Interviewer: The target is a protein-tyrosine-phosphatase from Euplotes crassus.

Target sequence: MFSTCDIDQILPNLYLGSIFAAGNEETLEDNEITHILTMGNYMEPKFPDKFEYKVCKLDDDDTEDIKQYFHEGIEFIDEAIKNGGTVFVHCAAGVSRSSSMICAYLMKTYNWKFAKALSFTQERRWVVCPNSGFQKQLQEFEIEEGI

Starting binder: DDDEEEDEEEDERFFRRIFFIIFMMLYLFLSLEDLDEEEAEEDLMLIKELMKELYSLIKKHKKKKKKKKDDQ

Backbone model:
């Protein structure tokens, strides 16, 4: 009965949250999730027969290369949504890694600068705080993509 | 002072994030006794992951406070 799920809607077909929601089949079904993008280590797909998974392995550390995953993550989200799916993007706490991917998606999809994408995401999930290395990489992505 | 008020708000946001992660770790830890060995191993690895994130946030916060002090 409780929402123990820790999941927040960013766009109609795009959700952001923590490992708690990723492990809660009822929560995922209630939000009509079809695709799960996992940003982190030690988080193997829990329901591989029910959802389409993509796993990008990295630690939440300033020195990790998250930018290497931005294009393939954006492609995964884009394809899912274009086909009528709903995507849940998560990491362990839903604070840094998954929120960085959400920002990259919003930046590329809507031609938004990083500051706007971050603000939009934080308004919908208040704990969002990409680590400083990821913030630098999102700013580099902004320039590289001509945003 | 507006600068002091902004620092207090930043500190409050920092502590809320820290407590949020600690709560998640506590929840996973307290759930361990109901899990089989494989499930418990996975949750212990997640606790380790959350500890790394917690450490990173604390380290970042200390650097921010030191930099502000040095710039004054």
């Amino acid at each position: 009965m409780f929402s123990t799920c820790d999941i927040d809607q960013i766009l109609p077909n795009l959700y952001l949250g923590s490992i708690f929601a990723a492990g809660n089949e009822e929560t995922l079904e209630d939000n009509e999730i079809t695709h799960i993008l996992t940003m982190g280590n030690y988080m193997e797909p829990k329901f591989p027969d029910k959802f389409e998974y993509k796993v990008c392995k990295l630690d939440d550390d300033d020195t990790e290369d998250i930018k290497q995953y931005f294009h393939e993550g954006i492609e995964f989200i884009d394809e899912a949504i274009k086909n009528g799916g709903t995507v849940f993007v998560h990491c362990a706490a839903g604070v840094s890694r998954s929120s960085s991917m959400i920002c990259a998606y919003l930046m590329k999809t809507y031609n938004w600068k990083f500051a706007k994408a971050l603000s939009f995401t934080q308004e919908r999930r208040w704990v969002v705080c990409p680590n400083s290395g990821f913030q630098k990489q999102l700013q580099e992505f902004e320039i590289e993509e001509g945003i | 002072d507006d600068d002091e008020e902004e620092d207090e708000e930043e500190d409050e946001r920092f502590f809320r994030r820290i407590f949020f992660i600690i709560f998640m770790m506590l929840y996973l830890f307290l759930s361990l006794e109901d899990l089989d060995e494989e499930e418990a191993e996975e949750d212990l690895m997640l606790i380790k992951e959350l500890m790394k994130e917690l450490y990173s946030l604390i380290k970042k916060h200390k650097k921010k406070k030191k930099k502000k002090k040095d710039d004054q």

Designer: Every structure and change in binding here is computed, not measured.

Interviewer: What does M24Q do in the binder's first helix?

Designer: The starting binder cannot be placed reliably on the target, so its residues have no assignable contacts. Predicted affinity is lower with glutamine, and placement stays uncertain, leaving no structural explanation.

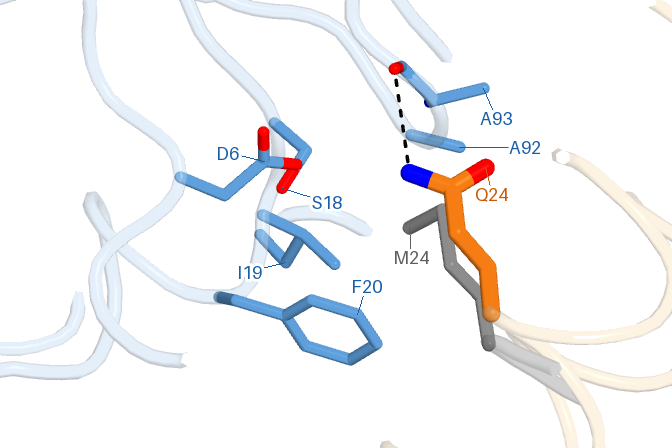
Binder M24Q is shown with target I19, F20 and A93, the old side chain gray, the new one orange and target residues blue. Dashes in these pictures mark polar contacts in a single prediction; the text follows the consensus of the predictions, so the two can differ.

Interviewer: And E49I, in the second helix?

Designer: Predicted affinity is about the same. The isoleucine only grazes target I19, Y42, M43 and A92, perhaps too lightly to matter.

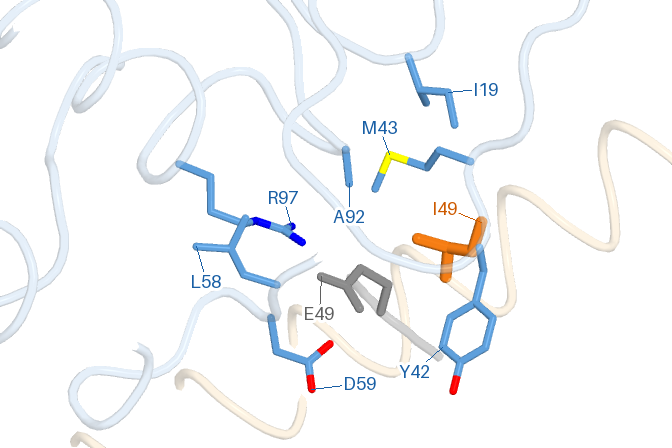
Binder E49I is shown with target I19, Y42, M43 and A92.

Interviewer: What about R17F+M24L+L50N+E53Y, across both helices?

Designer: This mutant has lower predicted affinity than the start. Its binding position is unresolved, and no single mutation can be blamed.

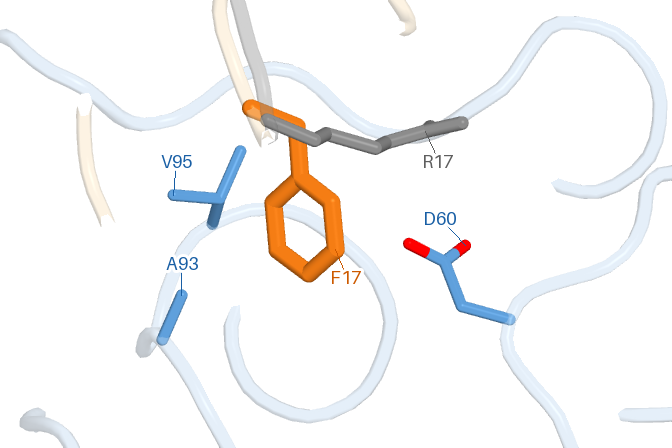
Binder R17F appears with target D60, A93 and V95, the old binder overlaid on the new pose.

Interviewer: Suppose binder position 24 becomes aromatic, with M24F?

Designer: Predicted affinity falls, with no dependable contacts to say why.

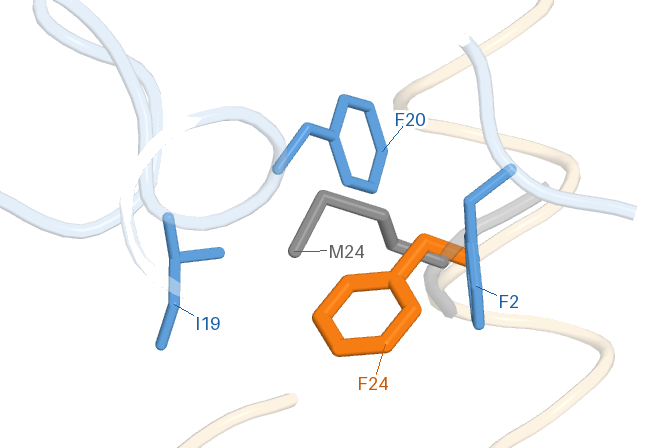
Binder M24F appears with target F2, I19 and F20, the old binder overlaid on the new pose.

Interviewer: How does E49W fare?

Designer: Trading the acid for a bulky ring lowers predicted affinity. Where the tryptophan sits is unclear.

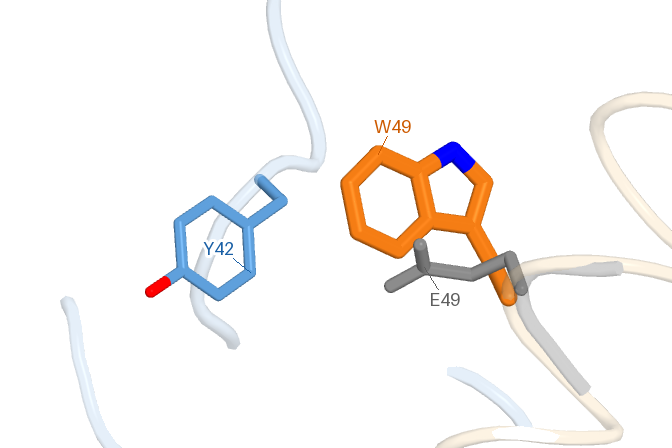
Binder E49W appears with target Y42, the old binder overlaid on the new pose.

Interviewer: And F20P+K52R+E53F+K60Q?

Designer: Together they give lower predicted affinity and no trustworthy placement. Proline lacks a backbone amide hydrogen and may disrupt the first helix, but the second-helix mutations could also contribute.

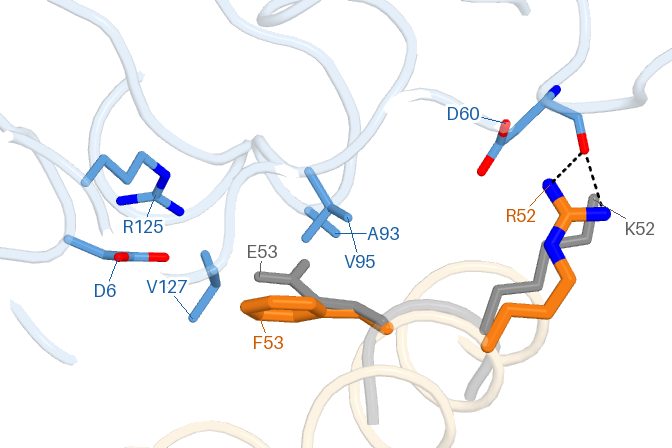
Binder K52R+E53F appears with target D6, D60, V95 and R125, the old binder overlaid on the new pose.

Interviewer: What if M24E introduces a charge?

Designer: Predicted affinity is lower, and the pose remains unsettled. Since glutamine and phenylalanine also lose, this position may prefer a flexible, nonpolar side chain.

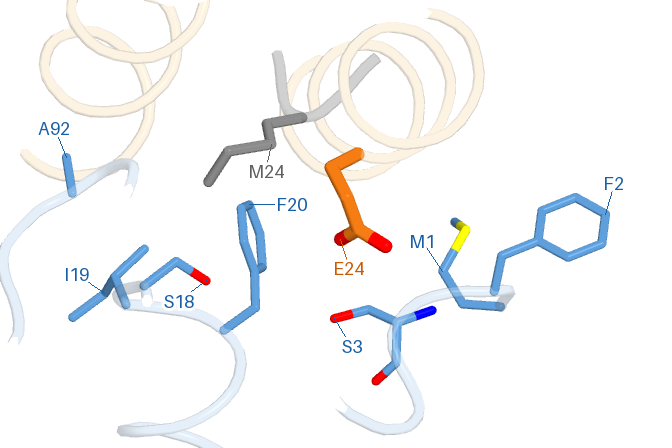
Binder M24E is shown with target F2, I19 and F20.

Interviewer: What comes of R17M+F20Y+Y27M+E49L, mostly in the first helix?

Designer: Predicted affinity roughly matches the start. Binder Y20 hydrogen-bonds to target D6 and R125 and rests against A93, V95 and V127. Binder M17 meets target V95, binder M27 meets target F2, and binder L49 meets target I19 and M43. These contacts don't explain the lack of gain.

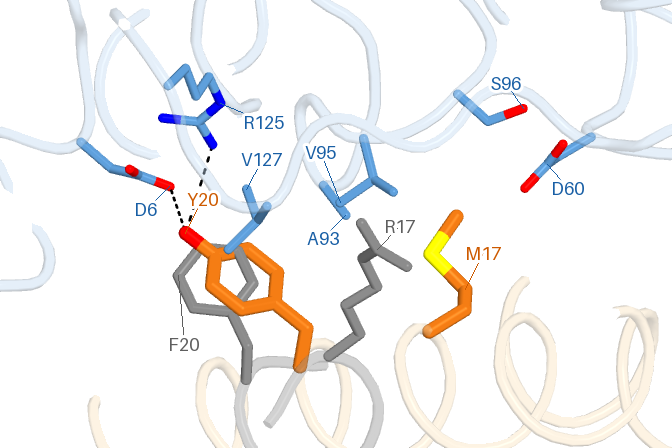
Binder R17M+F20Y is shown with target D6, V95, R125 and V127.

Interviewer: And L50S, in the second helix?

Designer: Serine lowers predicted affinity. Losing nonpolar bulk could matter, but no reliable pose supports that guess. The starting binder is still the current lead.

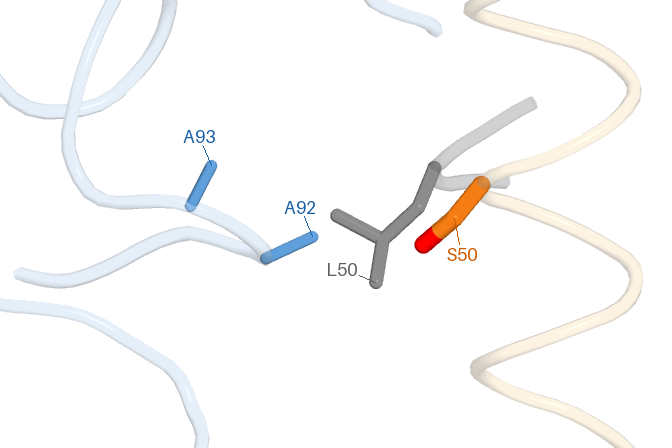
Binder L50S is shown with target A92 and A93.

Interviewer: What happens when K60D reverses a charge farther along that helix?

Designer: The lysine has no assignable partners. With aspartate, predicted affinity is far higher, and this mutant becomes the current lead. The binder now has a defined pose, its D60 hydrogen-bonding to the backbone and side chain of target S132, despite the like charge of target D62 nearby. Those bonds may help anchor the helix.

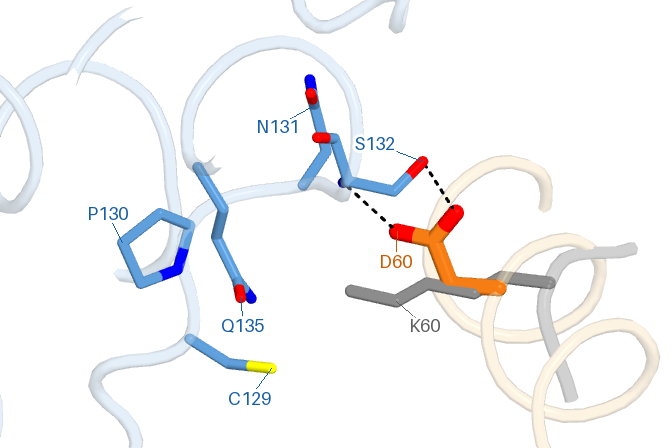
Binder K60D is shown with target N131 and S132.

Interviewer: Then D60T replaces that partner of target S132. What follows?

Designer: Predicted affinity hardly moves, so aspartate stays. Threonine keeps the backbone hydrogen bond, and binder K63 gains a bond to target S132. A short polar side chain seems sufficient, even without negative charge.

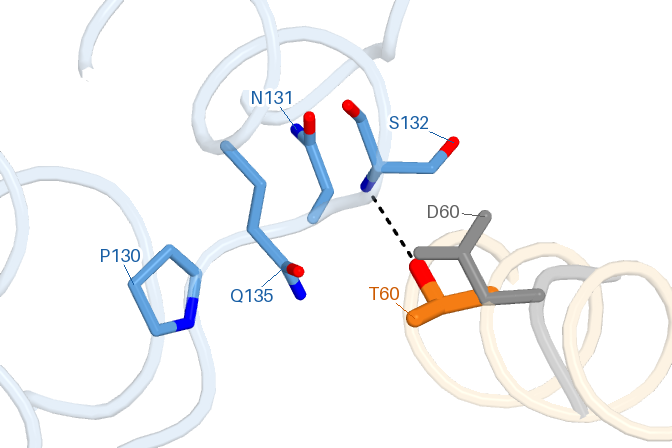
Binder D60T is shown with target N131 and S132.

Interviewer: What about L46Y, earlier in the second helix?

Designer: The leucine lies against target I19. Tyrosine gives higher predicted affinity and joins the current lead. It touches both I19 and M43 on the target, while binder E42 gains a salt bridge to target K46. The larger ring probably covers this nonpolar patch more fully.

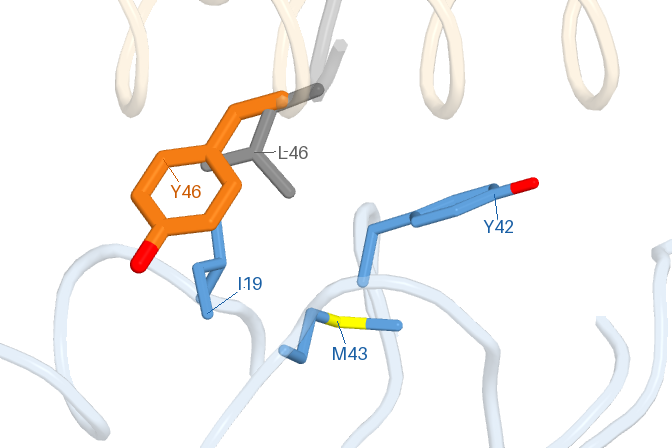
Binder L46Y is shown with target I19, Y42 and M43.

Interviewer: How does R13M+F20Y+F23S+E53T compare?

Designer: Beforehand, binder R13 and F23 have no steady partners, and binder F20 touches target V95, W126 and V127. Binder E53 forms a salt bridge with target R97 and hydrogen-bonds to the backbone of target A93, but sits against the target's negatively charged D60.

Predicted affinity is higher, and all four mutations enter the current lead. Binder M13 meets target W126, and binder S23 meets target F2. Binder Y20 nestles against target M1, F2, W126 and V127 and hydrogen-bonds to D6 and R125. Binder T53 hydrogen-bonds to target D60 and touches V95. Elsewhere, binder R17 gains a bond to the backbone of target W126, while binder I21 and S56 lose contact with target A93 and D60, respectively.

The tyrosine hydroxyl and relief of charge repulsion may both help, but neither is isolated. F20Y makes the same hydrogen bonds in the earlier combination that brings no gain.

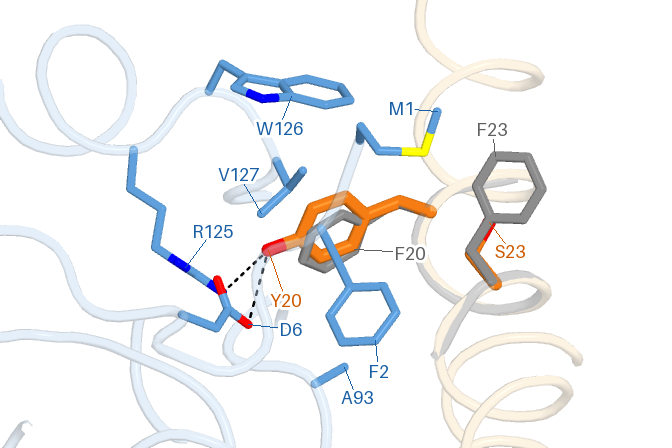
Binder F20Y+F23S is shown with target F2, D6, R125 and W126.

Interviewer: And the charge reversal K67E?

Designer: That lysine, late in the second helix, has no lasting target contact. Predicted affinity is essentially unchanged, and lysine stays. Glutamate finds no partner either, which probably explains it.

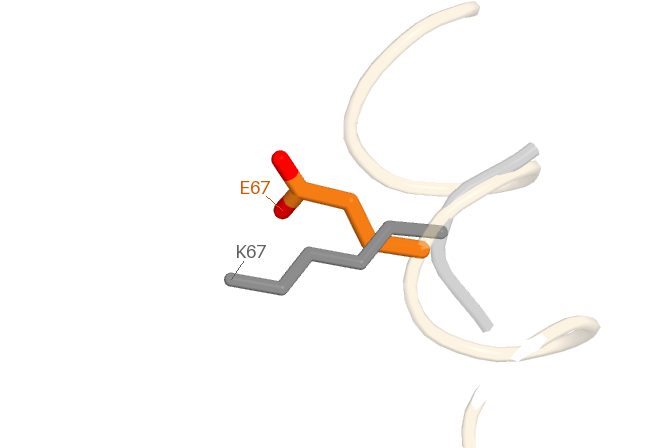
Binder K67E is shown with no target residue close enough to draw.

Interviewer: What does M45N do?

Designer: This second-helix methionine leans on target Y42. Predicted affinity holds level, so the current lead stands. Asparagine touches the same ring, suggesting that the contact doesn't require methionine.

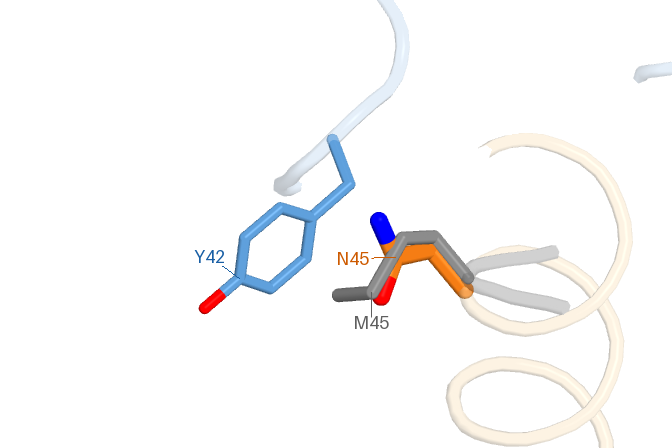
Binder M45N is shown with target Y42.

Interviewer: And Y55R, on the same helix?

Designer: The tyrosine makes no consistent target contact. The mutant has similar predicted affinity and isn't carried forward. Arginine also goes unpartnered, so the position probably lies outside the interface.

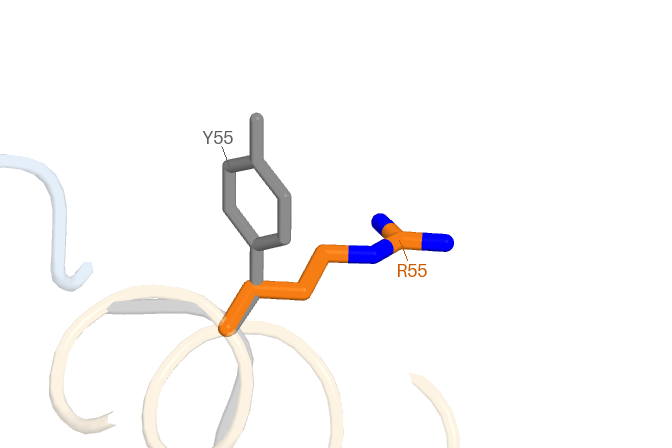
Binder Y55R is shown with no target residue close enough to draw.

Interviewer: Which design is best overall?

Designer: The one carrying R13M+F20Y+F23S+L46Y+E53T+K60D, with a confidently modelled interface and far higher predicted affinity than the start.

Its sequence: DDDEEEDEEEDEMFFRRIFYIISMMLYLFLSLEDLDEEEAEEDLMYIKELMKTLYSLIKDHKKKKKKKKDDQ

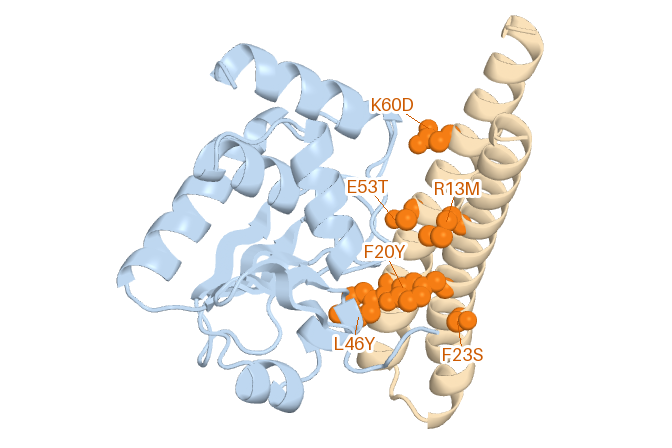
The final complex shows the target in pale blue, the binder in pale orange and side chains that differ from the start as orange spheres.

Interviewer: What does this target want from a binder?

Designer: The predictions most clearly favor a short hydrogen-bonding residue, aspartate or threonine, at binder position 60 facing target S132, and tyrosine at binder position 46 against target I19 and M43. They favor binder M13, Y20, S23 and T53 as a group, reaching target W126, D6, F2 and D60.

In the modelled interface, binder R17 bonds to the target backbone from W126 to V128. Binder M24, Y27 and L28 cover target F20, and binder L50 covers target A92 and A93. Salt bridges link binder E42, E49 and K52 to target K46, R97 and D59, respectively, and binder K59 and K63 to target D62. Binder positions 45, 55 and 67 tolerate the replacements tried.

The predictions argue against lysine at binder position 60 and against M24Q, M24E, M24F, E49W and L50S, though those five are judged only in a binder with no reliable pose.